Biochemist: The target is an anti-anti-sigma regulatory factor from Oceanospirillales. Its site mixes greasy side chains with arginines, acids and hydroxyl groups. How does a 74-residue minibinder cover the former without stranding the latter?

Target sequence: MTSGRVQVAFHQRMHIIRLLGDVRLNLCSTLERYLDDILARPDFDNVIVDLSAADGVDSTTLGQIAKISILCRDRFGIVPTISSPNPGITRILLSMGFDQVFHIVDEPFKDEASFQEWVADSLCEDEAREQVIAAHRVLMSLNEKNKNTFKELVDSLESDRSHS

Starting binder: MKKYDRVKERLNPNDDEAQILVLIKFDVEYIVEQEGDEELLEKLQEVLKKQFGKAYKLFRRLLEEVEAEEAAEQ

A model of the two together, with the target as the first chain:
């Protein structure tokens, strides 16, 4: 109940991932599995990231979400969509340049697709620190503002990697 | 963390640095909880204070207000 949930569907030629509740951290293996799922079913028209049931996000989760856009652009030449009816979440997305890599809409996703609950940690067992580093590097790659915002955090986490 | 959400609600929605700092604070708390490393916590707090300056001071002031309110609600 305290951590976020992830649901996925393939419906009407759309890959859909829904993030629910307190969506903060621990999505590494789930998002890697989702990227693989998209690659395994390449005959589609759109990818939808549904944040309409999300209560909160963090910067690590946002970096993991940004990987979806990078995949869509690089492998399929498309721009995915984010459904973000929460104006607070939308403001955060805009502040990190997500409107340059996603189509952001404020309408909730209303389709009655058959969603499956996902819990997939077999692909990635990184420490929390490594998950945070990797996600923030993705955010840094989106633009120079993000690079400047997160550089010292990432450098600090990396310099302490020899923990013991 | 419920108190960081209450801090976020009090921030100017156009103050991007303060809003981003709150999101980072969620990640820092998660790492510290998983590793139990107080030395890392102190290091990361100093990095954020240096990087975010005034936004960090505002965050700290608002957090103290929220914590005081939560104590009074008990």

Structural biologist: Every structure and binding effect here is a computed prediction, not a measurement. The binder's second helix lays Ile20, Leu23 and Ile24 on hydrophobic target residues, while its Asp27 hydrogen-bonds to target Ser59 and Thr60. Its third helix follows the target from Asn148 to Asp160. Each design edits the parent, the best binder so far.

Biochemist: What happens with glycine in place of Asp16 and glutamate in place of Asp27?

Structural biologist: That design is predicted to bind far worse, with no reliable pose. Asp16 forms a salt bridge with target Arg91, which glycine cannot. Glutamate keeps Asp27's charge but may overreach target Ser59 and Thr60. Either edit could be responsible.

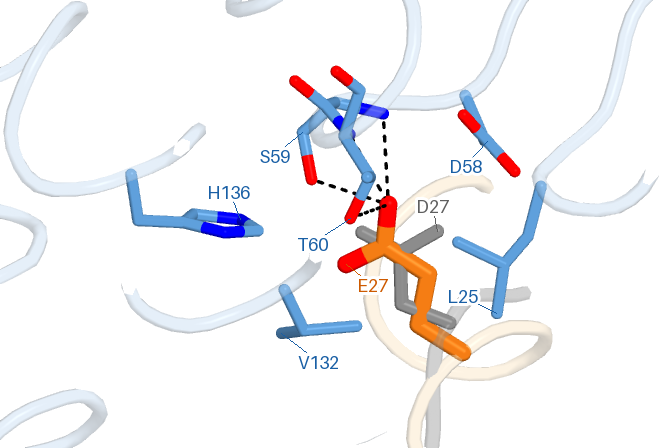
Glutamate in place of Asp27 near target Asp58, Ser59 and Thr60, with the old side chain gray, the new one orange and target residues blue. These views use one predicted model apiece and draw its polar contacts as dashes; the text follows the consensus of the predictions, so the two can differ.

Biochemist: And tryptophan in place of Asn14, with asparagine in place of Leu23?

Structural biologist: The pair is computed to be very unfavorable, and placement becomes uncertain. In the parent, Asn14 hydrogen-bonds to target Arg91, and Leu23 nestles against target Val57, Asp58, Ser59 and Ile92. A polar amide probably suits that partly greasy spot poorly.

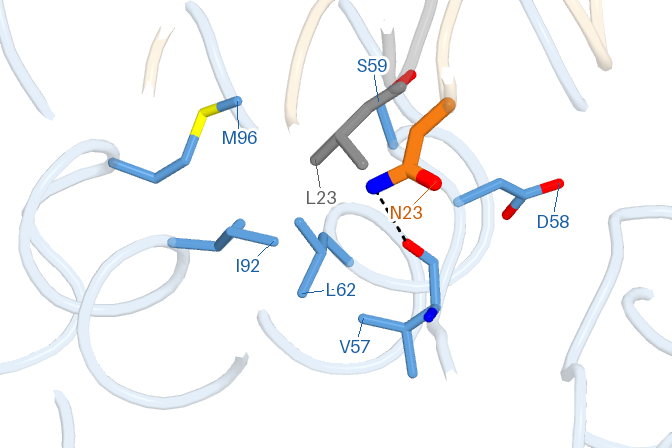
Asparagine in place of Leu23, near target Val57, Ser59 and Ile92.

Biochemist: Leucine in place of Asp16, arginine in place of Lys43 and methionine in place of Leu44?

Structural biologist: Predicted binding is worse. Arg43 trades hydrogen bonds with target Ser156 and Ser159 for a salt bridge to Asp160, and Met44 touches target Ser156 as well as Leu157. Leu16 still meets target Arg91 but cannot pair with its charge, and binder Asn14 loosens there too, which may outweigh the gains.

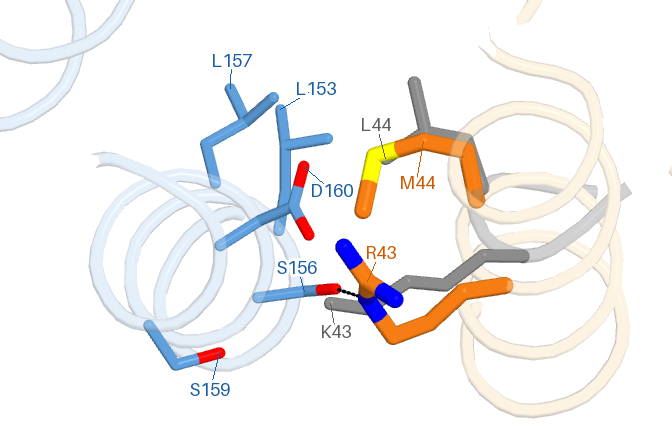
Arginine in place of Lys43 and methionine in place of Leu44, near target Ser156, Leu157 and Asp160.

Biochemist: Suppose we put leucine in place of Lys8, leucine in place of Asp27 and phenylalanine in place of Tyr30.

Structural biologist: Together they are predicted to be very harmful, leaving no dependable pose. Lys8 only grazes target Ile92, and Tyr30 rests on target Leu25 and Ala128. Leucine removes Asp27's like-charge encounter with target Asp58, but also its hydrogen-bonding oxygens, plausibly the greater cost.

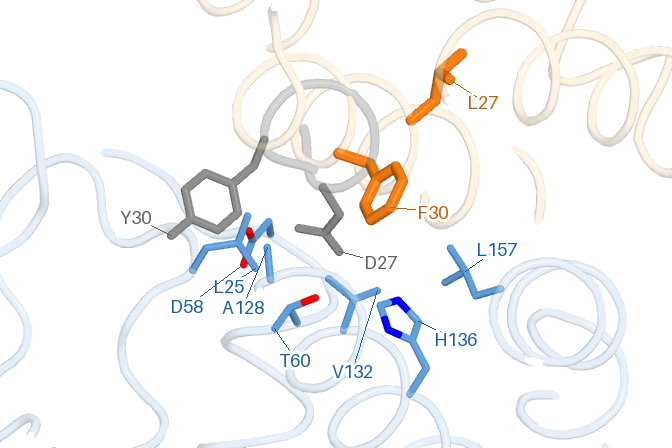
Leucine in place of Asp27 and phenylalanine in place of Tyr30, overlaid on the parent's pose near target Leu25, Asp58 and Thr60.

Biochemist: What about glutamine in place of Lys8, leucine in place of Ile20 and leucine in place of Phe52?

Structural biologist: This design is predicted to bind much worse and has no trustworthy docking. Lys8 and Phe52 hardly reach the target, whereas Ile20 sits on target Met96 and Phe150. Branching may matter there, though the other edits could disturb the binder's own fold.

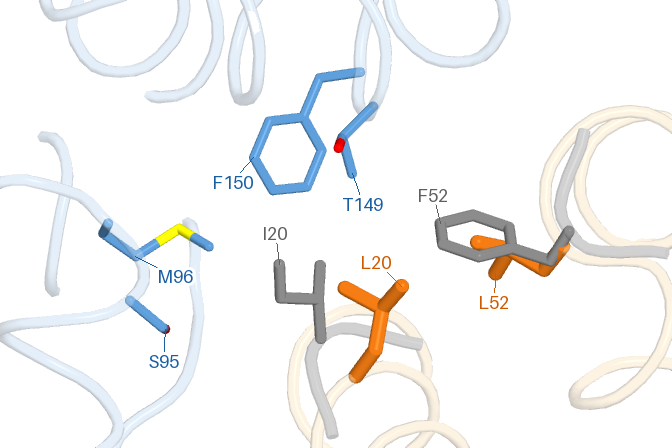
Leucine in place of Ile20 and of Phe52, near target Met96, Thr149 and Phe150.

Biochemist: Leucine in place of Asn14, aspartate in place of Phe26 and glutamate in place of Leu40?

Structural biologist: The set is computed to be unfavorable. Asp26 and Glu40 turn packing against target Arg24 and Arg129 into salt bridges. However, Glu40 also lies beside the like-charged target Asp160, and Leu14 loses the hydrogen bonds to target Arg91. Added salt bridges need not pay for such costs.

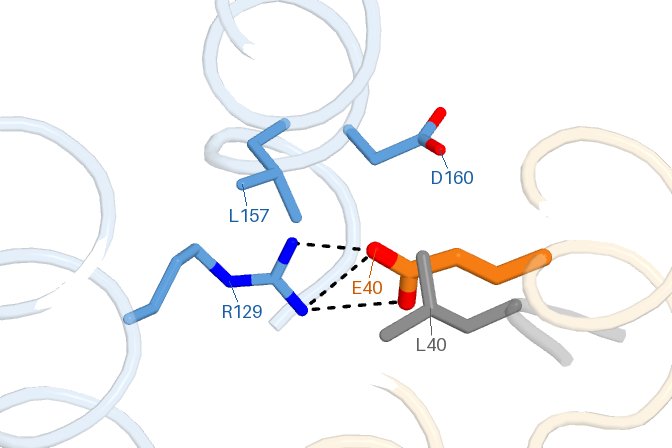
Glutamate in place of Leu40, near target Arg129 and Asp160.

Biochemist: How about leucine in place of Ile31 and threonine in place of Gln51?

Structural biologist: That design is predicted to bind better and becomes the parent. Leu31 keeps target Ala128, Arg129 and Val132 while releasing Leu157. Thr51 exchanges a hydrogen bond to the backbone of target Asn148 for packing on Thr149, which binder Phe52 now joins. The third helix may seat better, but neither edit is isolated.

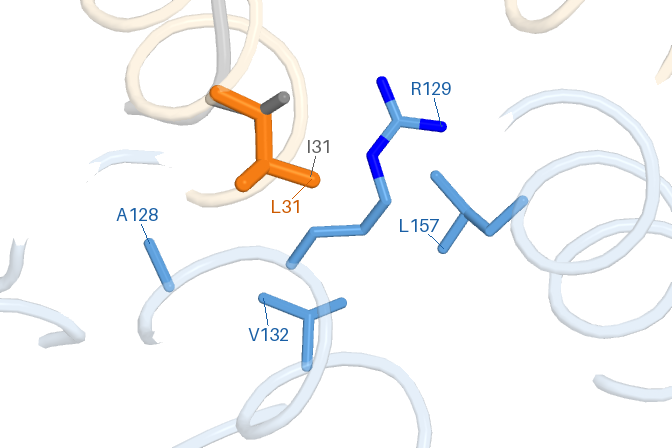
Leucine in place of Ile31, near target Ala128, Arg129, Val132 and Leu157.

Biochemist: From that parent, tryptophan in place of Tyr30, glutamate in place of Leu40 and alanine in place of Lys50?

Structural biologist: They are predicted to be very harmful, with no credible pose. Alanine cannot keep the salt bridge this parent's Lys50 makes with target Glu152. Glutamate would bring negative charge to target Asp160, and tryptophan may not fit where Tyr30 meets target Leu25.

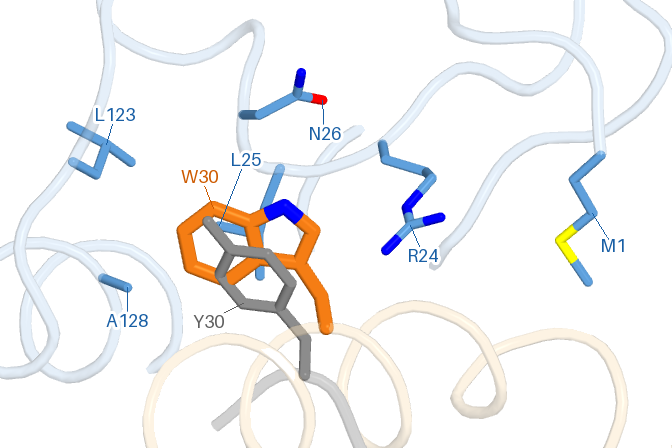
Tryptophan in place of Tyr30, near target Arg24, Leu25 and Ala128.

Biochemist: Methionine in place of Tyr30 and asparagine in place of Leu44?

Structural biologist: Binding is predicted to be far worse. Met30 still touches target Leu25, though without a ring. Asn44 gives up target Leu157 for a hydrogen bond to Ser156. Lost hydrophobic cover is a plausible cause, but these modest contact changes hardly explain so large a drop.

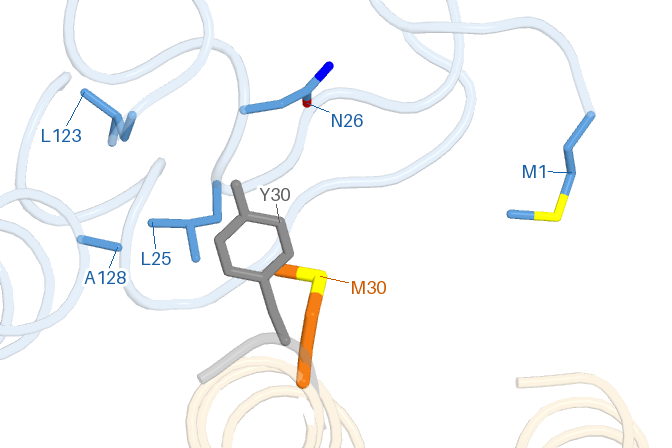
Methionine in place of Tyr30, near target Leu25 and Ala128.

Biochemist: Take asparagine in place of Asp27, asparagine in place of Tyr30 and tryptophan in place of Phe52.

Structural biologist: The combination is computed to be strongly unfavorable, and its pose is unreliable. Asparagine matches aspartate's size but replaces an accepting oxygen with a donor, perhaps upsetting the bonds to target Ser59 and Thr60. The rings resting on target Leu25 and Thr149 change too, so blame cannot be assigned.

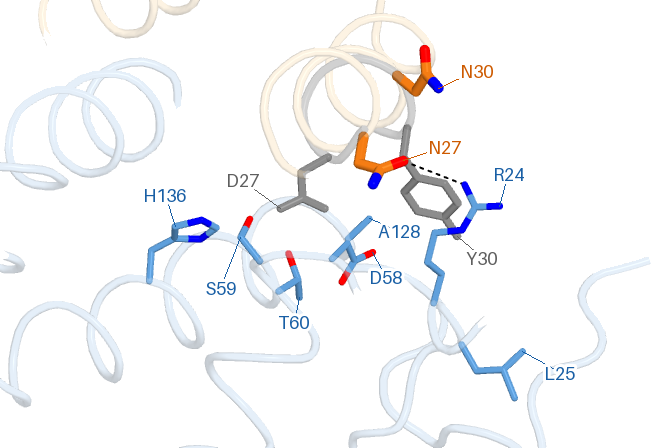
Asparagine in place of Asp27 and of Tyr30, near target Leu25, Ser59 and Thr60.

Biochemist: Histidine in place of Asn14, alanine in place of Thr51 and tyrosine in place of Phe52?

Structural biologist: These are predicted to bind much worse, with no settled placement. Thr51 and Phe52 both lean on target Thr149, so shrinking one and adding a hydroxyl to the other may unseat them. Histidine could also disturb the loop at target Arg91.

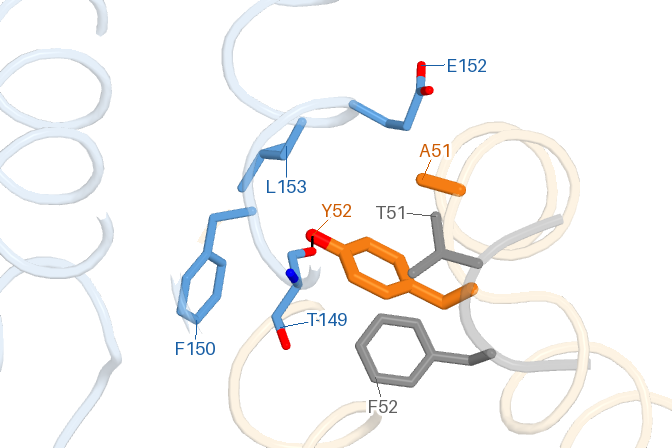
Alanine in place of Thr51 and tyrosine in place of Phe52, near target Thr149 and Phe150.

Biochemist: And tyrosine in place of Ile20, asparagine in place of Leu40 and arginine in place of Lys50?

Structural biologist: The edits are predicted to be very harmful, and no convincing complex emerges. Arginine preserves the charge facing target Glu152, while asparagine makes the contact with target Asp160 polar. I suspect tyrosine most, since it may fit poorly against target Met96 and Phe150.

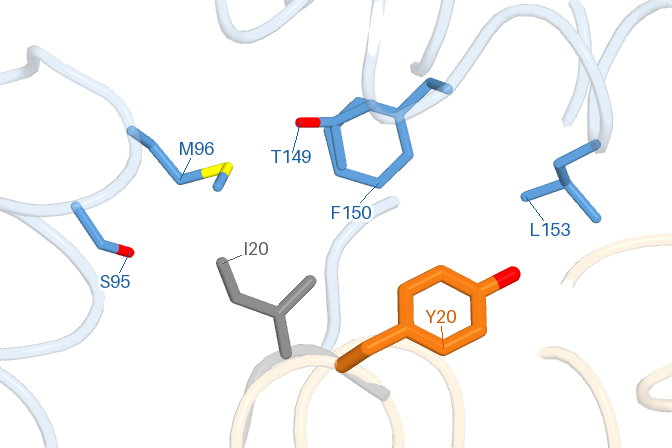
Tyrosine in place of Ile20, near target Met96, Phe150 and Leu153.

Biochemist: Isoleucine in place of Tyr30, with asparagine in place of Val47?

Structural biologist: That is computed to be highly unfavorable, without a dependable pose. Isoleucine lacks the flat ring offered to target Leu25. Val47 rests on target Glu152 and Leu153, where an amide might be partly buried without a partner.

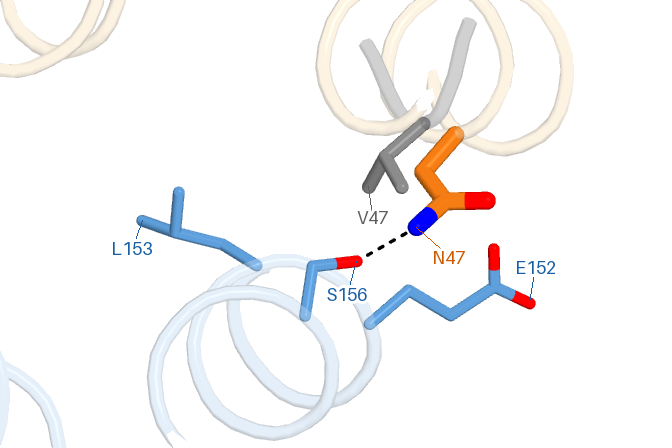
Asparagine in place of Val47, near target Glu152, Leu153 and Ser156.

Biochemist: Glutamate in place of Asn14 and valine in place of Gln34?

Structural biologist: The design is predicted to bind far worse. Asn14 contacts target Arg91 and Gln34 touches target Glu125, but neither replacement keeps a steady contact. Binder Asp5 also loses its salt bridge to target Arg24. An acid near an arginine does not guarantee pairing.

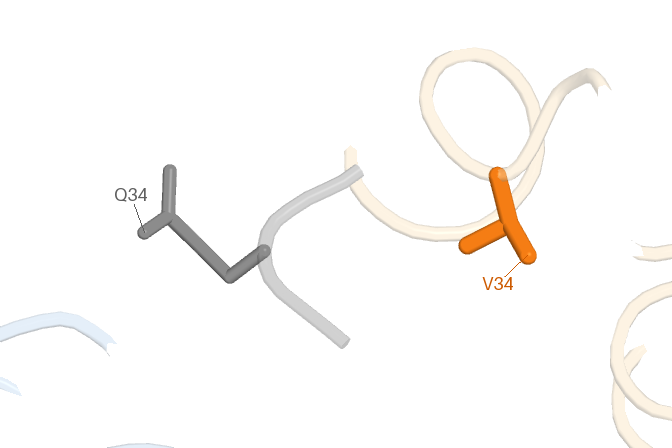
Valine in place of Gln34, with the old binder overlaid on the new pose and no target residue close enough to draw.

Biochemist: Arginine in place of Asn14, glutamate in place of Leu44 and asparagine in place of Lys50?

Structural biologist: They are predicted to be harmful. Arg14 keeps the backbone hydrogen bond and packing with target Arg91. Glu44 leaves target Leu157 to hydrogen-bond with Ser156, and Asn50 loses the salt bridge to target Glu152. A new bridge from binder Asp37 to target Arg129 apparently does not compensate.

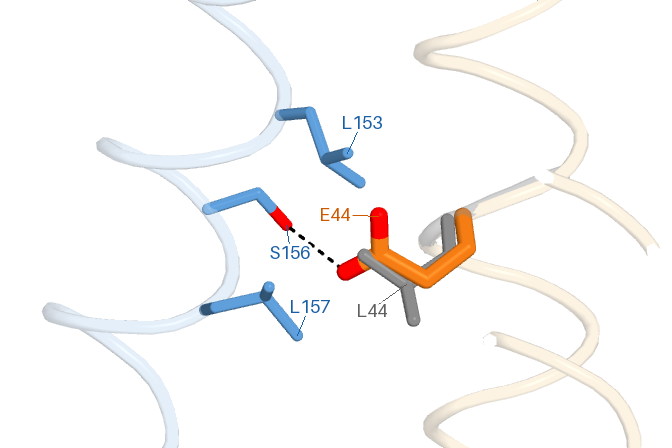
Glutamate in place of Leu44, near target Leu153, Ser156 and Leu157.

Biochemist: What of leucine in place of Ile20, threonine in place of Tyr30 and histidine in place of Lys50?

Structural biologist: Predicted binding is much worse, and the pose is doubtful. Leucine reshapes the contact with target Met96 and Phe150, threonine offers target Leu25 less surface, and mostly neutral histidine is a poor partner for target Glu152. Any could contribute.

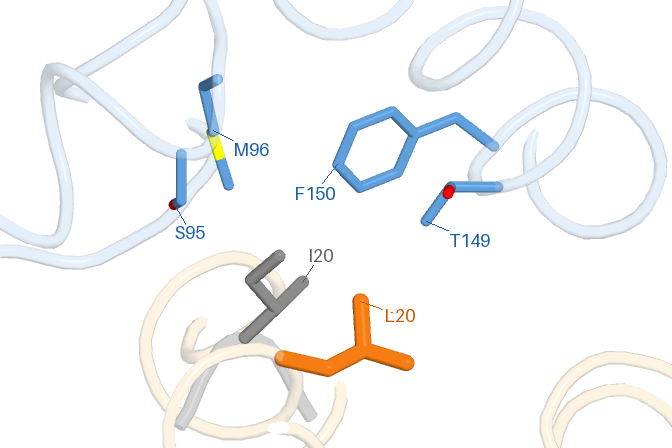
Leucine in place of Ile20, overlaid on the parent's pose near target Met96 and Phe150.

Biochemist: Lysine in place of Asn14, tyrosine in place of Phe26 and alanine in place of Val47?

Structural biologist: This set is computed to be favorable and becomes the parent. Tyr26 keeps the ring on target Arg24, adds a hydrogen bond to it and reaches target Asp58. Lys14 retains the backbone bond and packing with target Arg91. Ala47 withdraws from target Leu153, which binder Ile24 now touches. The gain belongs to the three jointly.

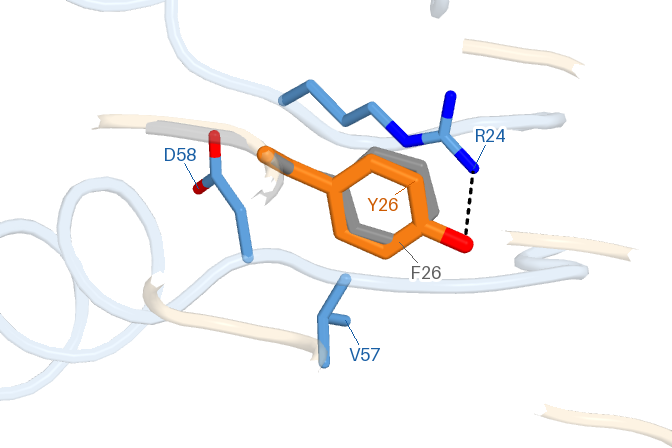
Tyrosine in place of Phe26, near target Arg24, Val57 and Asp58.

Biochemist: Tryptophan in place of Ile20, leucine in place of Asp27 and asparagine in place of Leu44?

Structural biologist: They are predicted to be very harmful, giving no reliable pose. Tryptophan may crowd target Met96 and Phe150. The other edits seem chemically backwards, offering grease to target Ser59 and Thr60 and an amide to target Leu157.

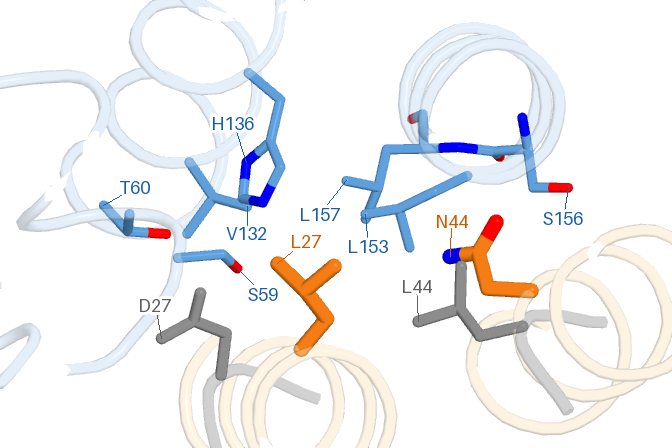
Leucine in place of Asp27 and asparagine in place of Leu44, overlaid on the parent's pose near target Ser59, Thr60 and Leu157.

Biochemist: Serine in place of Met1, serine in place of Lys2 and valine in place of Ile24?

Structural biologist: This design is predicted to bind better and is kept. Like the residues they replace, the serines have little or no target contact. Val24 still meets target Phe150 and Leu153, and binder Leu23 gains a backbone-to-backbone hydrogen bond with target Ser59. The smaller valine may let the helix settle closer, though the serines could contribute.

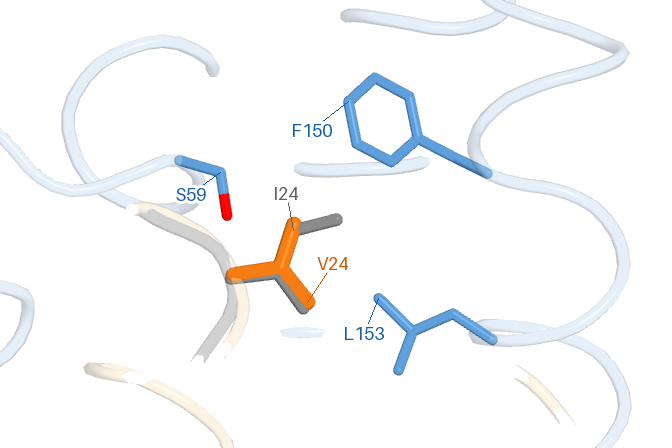
Valine in place of Ile24, near target Ser59, Phe150 and Leu153.

Biochemist: Which design is best overall?

Structural biologist: That last one, which is predicted to bind far better than the start, with a confidently modelled interface. It carries Ser1, Ser2, Lys14, Val24, Tyr26, Leu31, Ala47 and Thr51.

Final binder: SSKYDRVKERLNPKDDEAQILVLVKYDVEYLVEQEGDEELLEKLQEALKKTFGKAYKLFRRLLEEVEAEEAAEQ

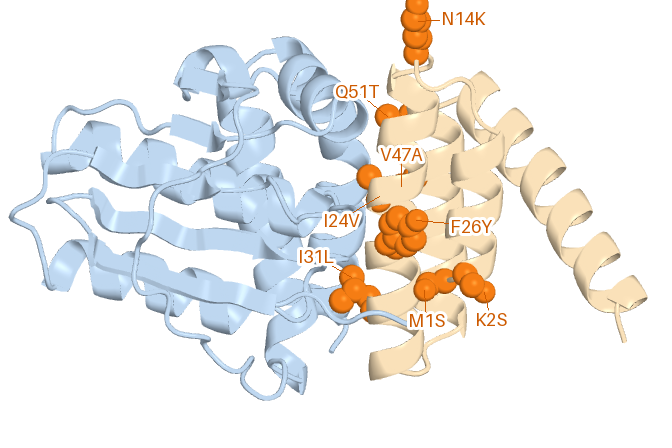
The final complex, with the target pale blue, the binder pale orange and side chains that differ from the start as orange spheres.

Biochemist: So what does this target want from a binder?

Structural biologist: The predictions favor fitted aliphatic side chains: Ile20, Leu23 and Val24 over target Met96, Ile92, Phe150 and Leu153, Leu31 on target Val132, and Leu44 on target Leu157. Among them belongs Asp27, accepting hydrogen bonds from target Ser59 and Thr60 despite neighboring Asp58. Rings suit binder positions 26 and 30, against target Arg24 and Leu25, although Tyr26's hydrogen bond does not persist in the final model.

Around the rim, they favor binder Asp5, Asp16, Glu35 and Lys50 opposite target Arg24, Arg91, Arg129 and Glu152. The loop at binder position 14 should keep its backbone bond to target Arg91, with small Ala47 and the Thr51 and Phe52 pair seating the third helix.

They disfavor polar residues at binder positions 23, 40 and 44, and every tested replacement of Ile20, Asp27 or Tyr30, even conservative ones. Because edits always come in groups, these preferences remain inferences.